Interviewer: What is the starting design, and how does it sit?

The target, a Mor transcription activator family protein from Rhodanobacteraceae: MGKPATRIPELIRDWKEIAAEALVDAGMPQERAQEVALQVVRRLCEAYAGQQFYMPVWLSMRITERDRKIAAEVAAGRSPDAVAKAYSLHLTTIYAICRRVAAAELAERQQTLFADD

The starting antibody Fv: VH: DVQLQESGPSLVKPSQTLSLTCSVTGDSVTSDYWSWIRKFPGNRLEYMGYVDPKGETFYNPSLKSRISITRDTSKNQYYLDLNSVTTEDTATYYCANGALEYWGQGTLVTVSA VL: DIVLTQSPATLSVTPGNSVSLSCRASQSVEMFLHWYQQKSHESPRLLIKYTKYLESGIPSRFSGSGSGTDFTLSINSVETEDFGMYFCQQSLKSLRTFGGGTKLEIK

Predicted starting complex, target first:
């Protein structure tokens, strides 16, 4: 039997896919990564149910391996719309990823130049 | 450090094939996208195309019937072949990586009878 | 094809003064607009990627701004080594295109 017409919010689905991708990058098989990621998102929803909150800017500065891969493909020559289609993401998400990766790379160079902890 | 250097003839006759080589050091020719760009007299730059890590190509549609970009992984080189040239193909030819951040020094190719 | 129109074609400036170079796209390129410098007898040098992010080794007197169709390269306190050609380039499409260039020359 299929699911009801009510769909899972796109934000929650995106969070699950982000978590699953990180788990696969760490060596977890795809099916298990999807299962664990769903459990993580479910626990987050239970912990914050009914709350509205602002996603902090510092969280958006965390760059995933998917983000680096996407940014590298765009930088190398694939058009953003081709990459968006390949990863099943909105084009504006690709723009945001490229921007965040470029900003992070600049920040990393500045930290290296100063050789501080 | 990635370095690129173009090589090939500086003079080609009309109707012949213009063939250039880009030698890559500091990276593998299979690890990135590799591009050809040309600069005409009068400072107009034209992107010609690339070869990707899988060996697949993208060509500027205006050149698609005449252009071929190939590579030789054993020599760590990639190549431009431009067929049926005319005097309008006289330009300085550059090789570059896909992000266009590393460029060769450029080689002037003159197409003249 | 996405056409990039640069203005002015030539910009004469006395060292120490500040300048702005314009690039206009025929359609939105979002933030996928990059700036290059090319001096006589040299290959192009990437200055700024994605509208505003300075490339490694580029002096902080260079800055970029804009979005969509209108972009600006600014140079605060132009130095003698800054004279040469400046090109914008878009990477929104696989067919990358370049602007016609602005020549920055000594007044």
């Amino acid at each position: 039997m299929g699911k009801p017409a009510t769909r899972i919010p796109e934000l929650i689905r995106d969070w699950k896919e982000i978590a699953a991708e990180a788990l696969v990058d760490a060596g977890m098989p795809q099916e298990r990564a999807q299962e664990v990621a769903l459990q993580v998102v479910r626990r987050l929803c239970e912990a914050y149910a009914g709350q509205q909150f602002y996603m902090p800017v510092w969280l958006s500065m965390r760059i995933t391996e998917r983000d680096r891969k996407i940014a590298a493909e765009v930088a190398a020559g694939r058009s953003p719309d081709a990459v968006a289609k390949a990863y099943s993401l909105h084009l504006t998400t690709i723009y945001a990823i490229c921007r965040r990766v470029a900003a992070a790379e600049l920040a990393e160079r500045q930290q290296t130049l100063f050789a501080d902890d | 450090d990635v370095q690129l250097q173009e090589s090939g003839p500086s003079l080609v006759k009309p109707s012949q094939t213009l063939s250039l080589t880009c030698s890559v050091t500091g990276d593998s020719v299979t690890s990135d996208y590799w591009s050809w760009i040309r600069k005409f007299p009068g400072n107009r730059l034209e992107y010609m195309g690339y070869v990707d890590p899988k060996g697949e190509t993208f060509y500027n549609p205006s050149l698609k019937s005449r252009i071929s970009i190939t590579r030789d992984t054993s020599k760590n080189q990639y190549y431009l072949d431009l067929n049926s040239v005319t005097t309008e193909d006289t330009a300085t030819y550059y090789c570059a990586n896909g992000a266009l951040e590393y460029w060769g020094q450029g080689t002037l190719v003159t197409v003249s009878a | 094809d996405i056409v990039l129109t640069q203005s002015p074609a030539t910009l004469s400036v006395t060292p120490g003064n500040s300048v702005s170079l314009s690039c206009r796209a025929s359609q939105s390129v979002e933030m996928f607009l990059h700036w290059y410098q090319q001096k006589s007898h040299e290959s192009p040098r990437l200055l700024i990627k994605y509208t505003k992010y300075l490339e490694s080794g580029i002096p902080s007197r260079f800055s970029g701004s804009g979005s969509g169709t209108d972009f600006t390269l600014s140079i605060n306190s132009v130095e003698t080594e800054d004279f040469g050609m400046y090109f914008c380039q878009q990477s929104l499409k696989s067919l990358r295109t370049f602007g016609g260039g602005t020549k920055l020359e000594i007044k």

Designer: VH covers the target's A75 to R78, at a helix end and the adjoining loop. VL lies along the helix from Y95 to R109 and also reaches V74 and P80. Numbering is sequential in each chain, and residues without VH or VL are the target's. All structures and binding effects here are computed estimates, untested by experiment.

Interviewer: The opening round is VL L92V. The leucine rests on P80 and Y95.

Designer: It is predicted to be neutral, so the parent, our best design so far, stays. Valine only grazes S79 and P80, and VL M31 leaves Y95, apparently at little cost.

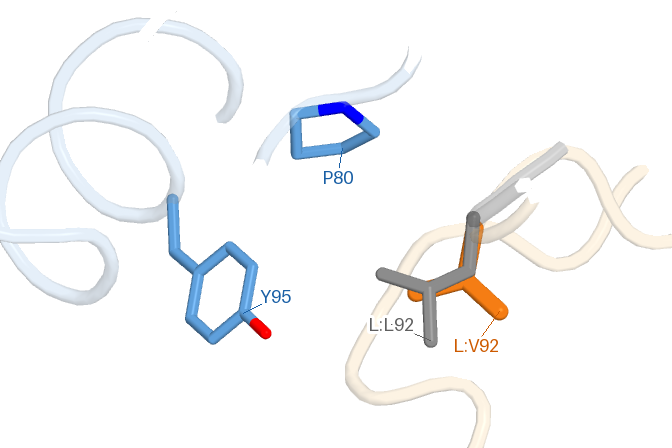
VL L92V beside P80 and Y95, with the old side chain gray, the new orange and target residues blue. These views use one predicted model apiece and draw its polar contacts as dashes; only those that persist from model to model count as bonds in the text.

Interviewer: What about VL Y50M, where tyrosine lies against A102?

Designer: Predicted affinity holds level, and the parent stays. Methionine reaches C98 as well as A102, but VL M31 loses Y95 and C98, and VH A99 loses its backbone hydrogen bond to A75. Gains and losses may cancel.

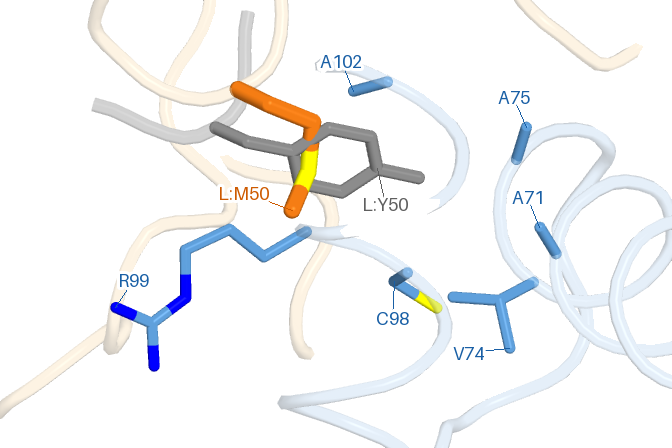
VL Y50M near C98 and A102.

Interviewer: Next is VH Y33W + VH Y50P + VL M31Y + VL Y53S. The old residues touch, respectively, A76 to R78; G77; Y95, C98 and R99; and R99, A102 and A103.

Designer: The predicted effect is strongly negative, and the set is dropped. No reliable binding arrangement emerges. Proline might distort its strand and serine gives up a ring, but neither is isolated.

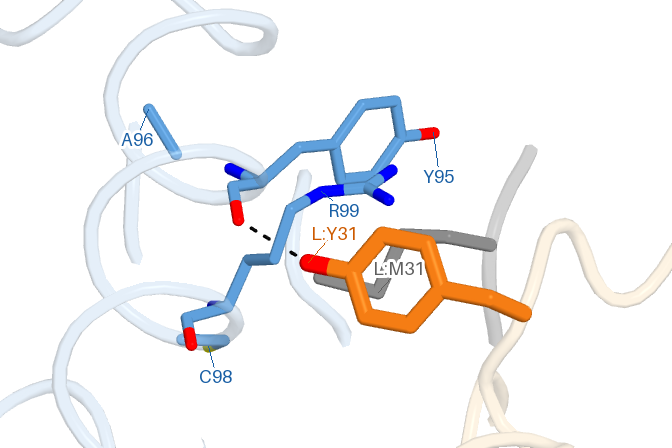
VL M31Y near Y95, C98 and R99.

Interviewer: And VH A99G + VL M31F + VL L92D + VL S94H? Alanine meets A75, methionine Y95, C98 and R99, and leucine P80 and Y95; serine brushes G77 and S79.

Designer: It comes out far behind in the prediction, with no dependable placement, and is discarded. Aspartate may dislike leucine's nonpolar surroundings, though any of these edits could contribute.

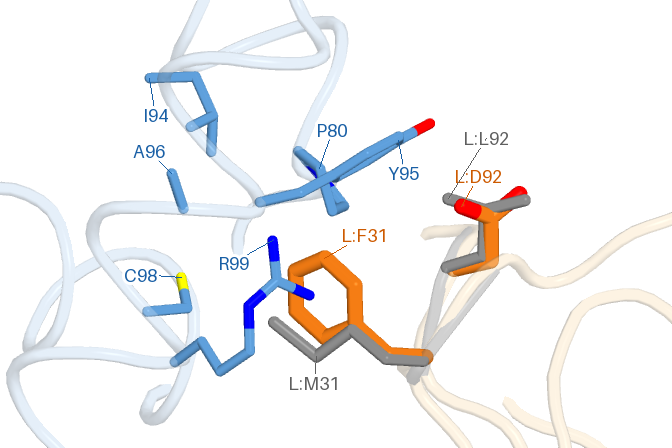
VL M31F + VL L92D overlaid on the parent's pose, near P80, Y95 and R99.

Interviewer: Then VL Y50F + VL E55R + VL L92V + VL S94L. Tyrosine contacts A102 and leucine P80 and Y95, while glutamate skims R109 and serine G77 and S79.

Designer: Predicted affinity falls sharply, so the parent stands. The docking is too uncertain to read. VL L92V alone is tolerated, implicating the others or the combination; arginine might repel R109.

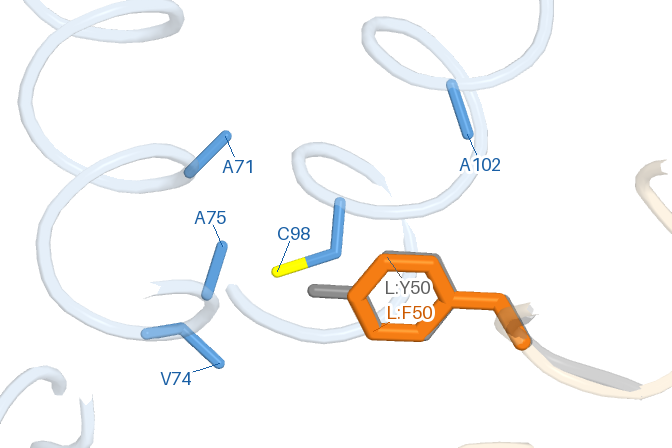
VL Y50F overlaid on the parent's pose, near C98 and A102.

Interviewer: How does VL M31L fare, replacing the methionine on Y95, C98 and R99?

Designer: It draws level in the prediction and isn't kept. Leucine retains Y95 and R99 but misses C98, while VH A99's hydrogen bond and VL Y53's contact with R99 disappear. Similar hydrophobic bulk seems sufficient.

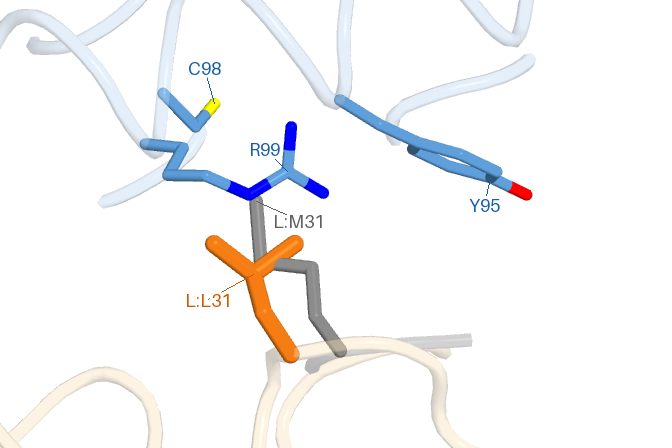
VL M31L beside Y95, C98 and R99.

Interviewer: VL Y53F removes the hydroxyl from a ring on R99, A102 and A103.

Designer: That is predicted to be neutral, leaving the parent unchanged. Phenylalanine keeps the same partners, so the ring probably does the work.

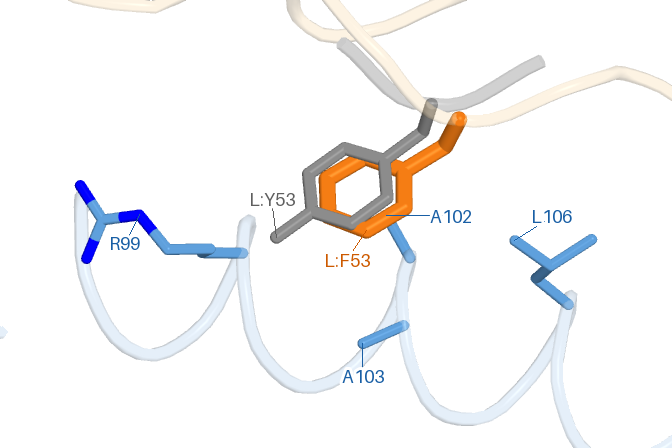
VL Y53F against R99, A102 and A103.

Interviewer: Now VL F32V + VL Y50R + VL E55Y + VL S94T. Phenylalanine sits among V74, P80, Y95 and C98, and tyrosine on A102. Glutamate and serine just reach R109 and the loop, respectively.

Designer: This is predicted to be highly deleterious and is set aside. Without a trustworthy complex, I can only suspect that valine underfills the hydrophobic patch or that arginine suits A102 poorly.

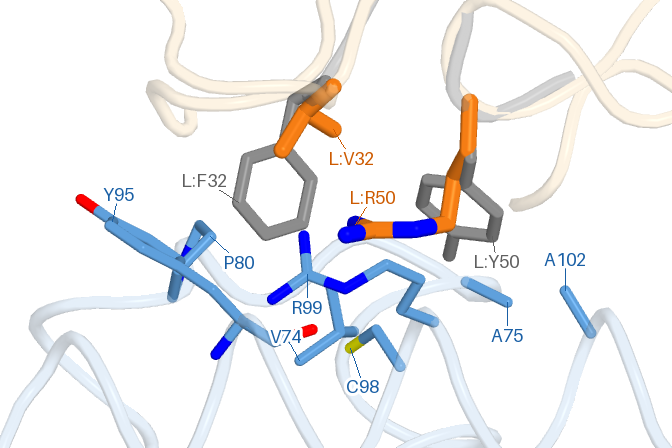
VL Y50R + VL F32V overlaid on the parent's pose, near V74, P80, Y95 and A102.

Interviewer: What of VH Y33W + VH Y50S + VH G98L + VL L54Q? The tyrosines cover A76 to R78, glycine grazes A75 to G77, and leucine's backbone hydrogen-bonds to R109.

Designer: The set lands far behind in the prediction and is dropped. Its position on the target is unresolved. Extra bulk may crowd the loop, but the causes can't be separated.

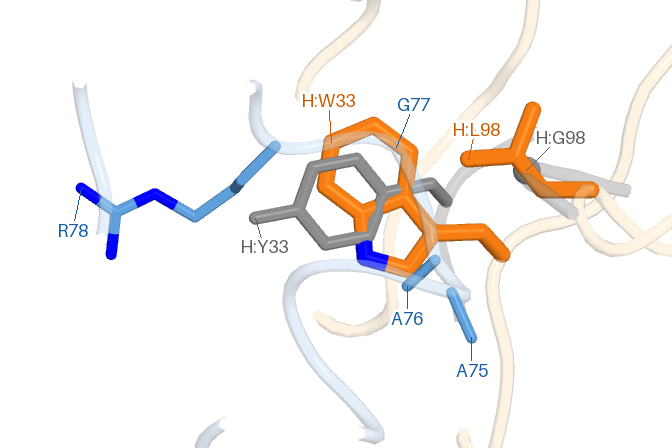
VH Y33W + VH G98L beside A75 to R78.

Interviewer: VL E55W changes the glutamate that skims R109.

Designer: Predicted affinity rises, and this becomes the parent. Tryptophan lies against R109, plausibly because its broad ring suits arginine's flat, charged end. VL R96 gains a hydrogen bond to A75's backbone. The gain comes despite losing VH A99's hydrogen bond, VL K49's salt bridge to E105 and VL Y53's contact with R99.

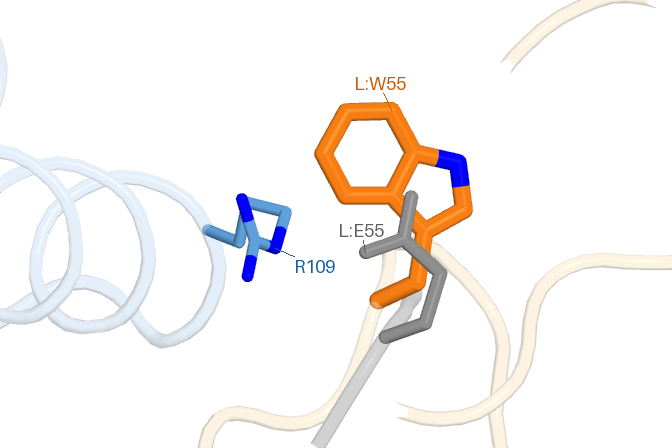
VL E55W beside R109.

Interviewer: Next, VH Y33F. That tyrosine now touches A76 and R78.

Designer: The predicted effect is negligible, so the parent stays. Phenylalanine keeps both contacts, suggesting the hydroxyl is dispensable. VH D52 gains a salt bridge to R78, without evident benefit.

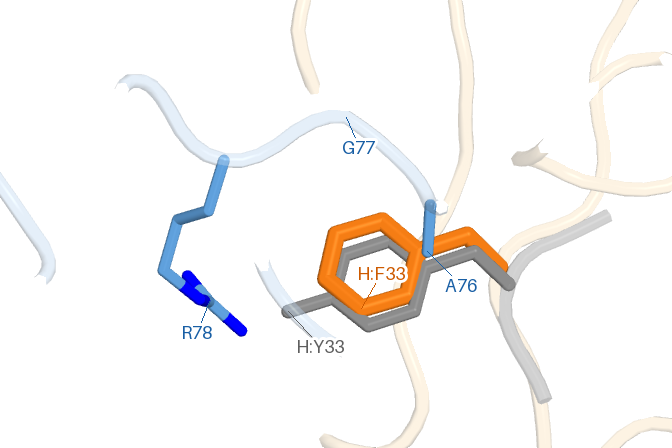
VH Y33F beside A76, G77 and R78.

Interviewer: And VH Y33F + VH Y50S + VL S56G + VL R96T? The tyrosines cover A76 to R78, and serine brushes R109. Arginine bonds to A75's backbone and leans on G77.

Designer: Predicted affinity falls steeply, and nothing carries forward. No convincing complex forms. VH Y33F is harmless alone, so suspicion falls elsewhere, perhaps on threonine being too short to replace arginine.

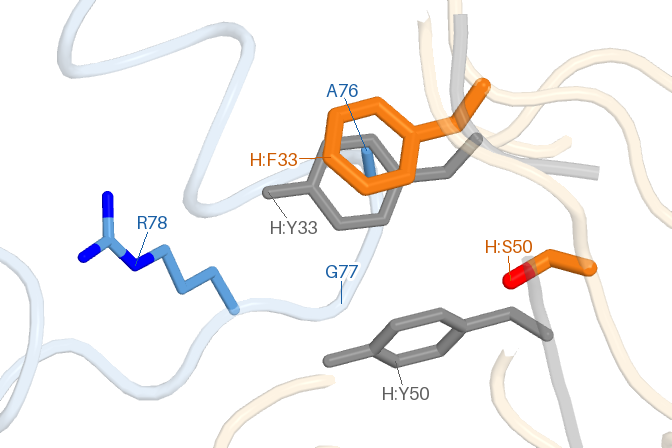
VH Y33F + VH Y50S near A76, G77 and R78.

Interviewer: Consider VH A99Y + VL M31L + VL Y50L + VL S56D. Alanine touches A75, methionine Y95, C98 and R99, and tyrosine A102; serine grazes R109.

Designer: The predicted effect is heavily negative, so the parent remains. The placement is unreliable. Tyrosine may not fit where alanine meets A75, but that edit isn't isolated.

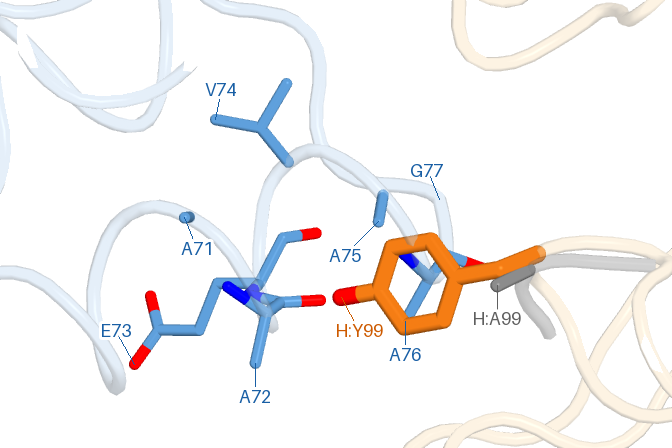
VH A99Y overlaid on the parent's pose, near V74, A75 and A76.

Interviewer: VL R96A changes only the arginine reaching G77 and A75's backbone.

Designer: It is predicted to be severely deleterious and is discarded. No credible arrangement remains. Backbone carbonyls at a helix end welcome a positive hydrogen-bond donor, which alanine's side chain cannot supply; that likely explains it.

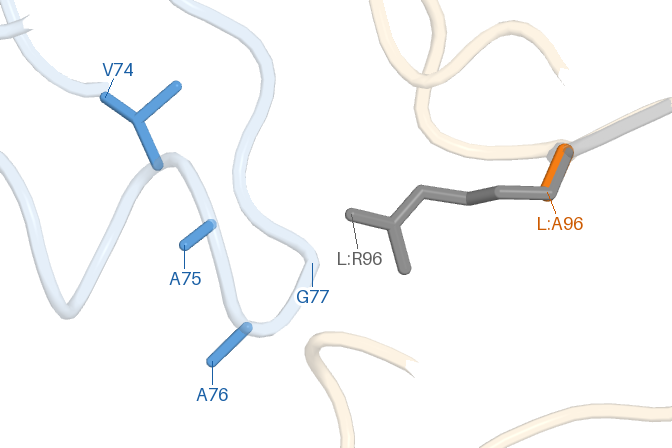
VL R96A overlaid on the parent's pose, near V74 to G77.

Interviewer: What about VH G98I? The glycine lightly contacts A75 and A76.

Designer: It finishes far behind in the prediction, without a settled pose, and the parent stays. Isoleucine may crowd the target or distort the antibody's loop. Even a lightly touching residue can matter.

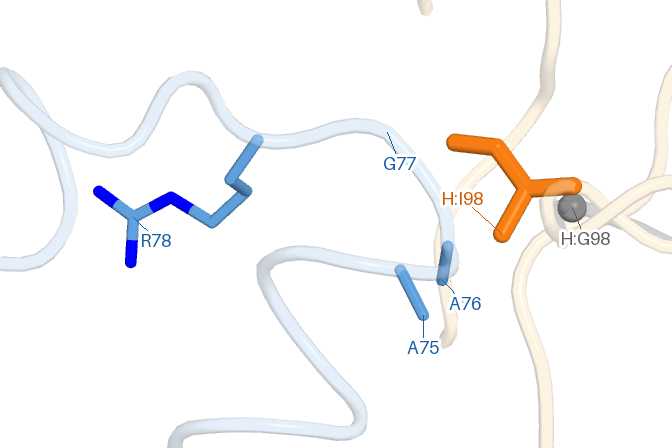
VH G98I near A75 to R78.

Interviewer: Now VL M31F alone, where methionine meets Y95, C98 and R99.

Designer: The predicted effect is positive, making this the parent. The partners are unchanged, so contacts alone don't explain it; a rigid ring may fit better than methionine or leucine. Its earlier showing probably reflects the accompanying edits or the different parent.

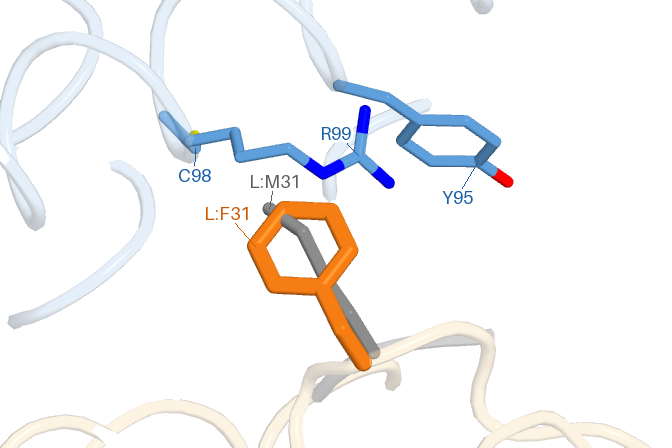
VL M31F against Y95, C98 and R99.

Interviewer: Then VH Y33F + VL E30V + VL S94D + VL R96K. Tyrosine touches A76 and R78, and glutamate Y95. Serine now hydrogen-bonds to the backbone at G77 and S79, arginine at V74 and A75.

Designer: The set comes out ahead in the prediction and is kept. Phenylalanine adds E73, valine stays on Y95, aspartate bonds to S79's backbone, and lysine rests on G77 and bonds to its backbone. VH D52 pairs with R78, while VH Y50 and VH A99 lose their contacts. Unlike alanine, lysine plausibly preserves the positive donor, but no single edit earns the credit.

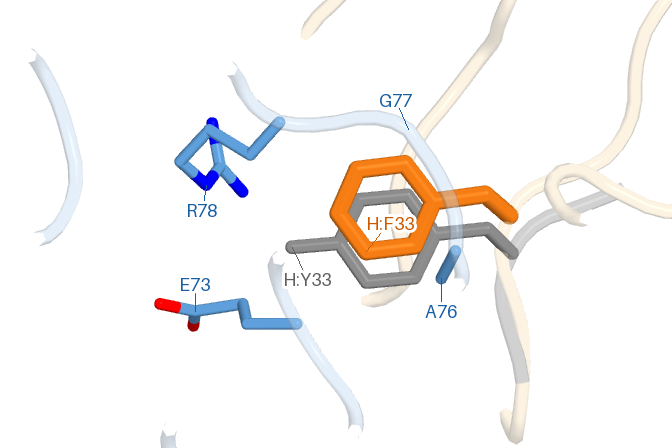
VH Y33F near E73, A76 and R78.

Interviewer: Which design is best overall?

Designer: That one, carrying VH Y33F + VL E30V + VL M31F + VL E55W + VL S94D + VL R96K. It is far ahead of the start in the prediction, with a moderately confident interface.

Its sequence: VH: DVQLQESGPSLVKPSQTLSLTCSVTGDSVTSDFWSWIRKFPGNRLEYMGYVDPKGETFYNPSLKSRISITRDTSKNQYYLDLNSVTTEDTATYYCANGALEYWGQGTLVTVSA VL: DIVLTQSPATLSVTPGNSVSLSCRASQSVVFFLHWYQQKSHESPRLLIKYTKYLWSGIPSRFSGSGSGTDFTLSINSVETEDFGMYFCQQSLKDLKTFGGGTKLEIK

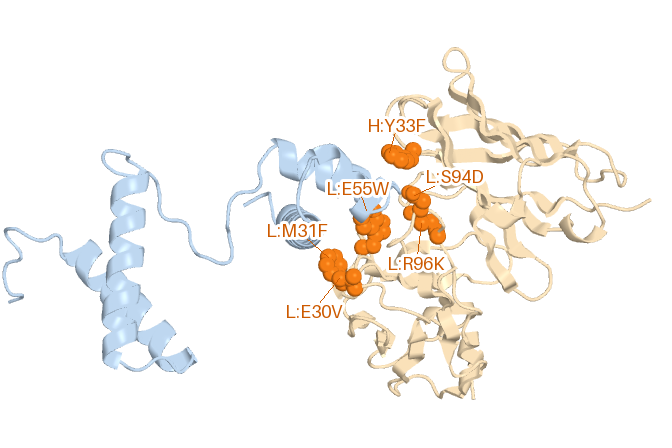
The final complex, target pale blue and binder pale orange, with changed side chains as orange spheres.

Interviewer: What does this target want from a binder?

Designer: The predictions favor aromatic rings along its helix: VL F31 on Y95, C98 and R99, and VL W55 on R109. VL F32 fills the patch around V74, P80 and Y95, though it is never varied alone. VL positions 50, 53 and 92 tolerate some hydrophobic substitution.

At the loop, they favor a ring at VH 33 and a long, positive donor at VL 96. VH D52 and VL D94 add polar contacts whose separate worth is unknown. They argue against cutting VL 96 down to alanine or putting a bulky residue at VH G98.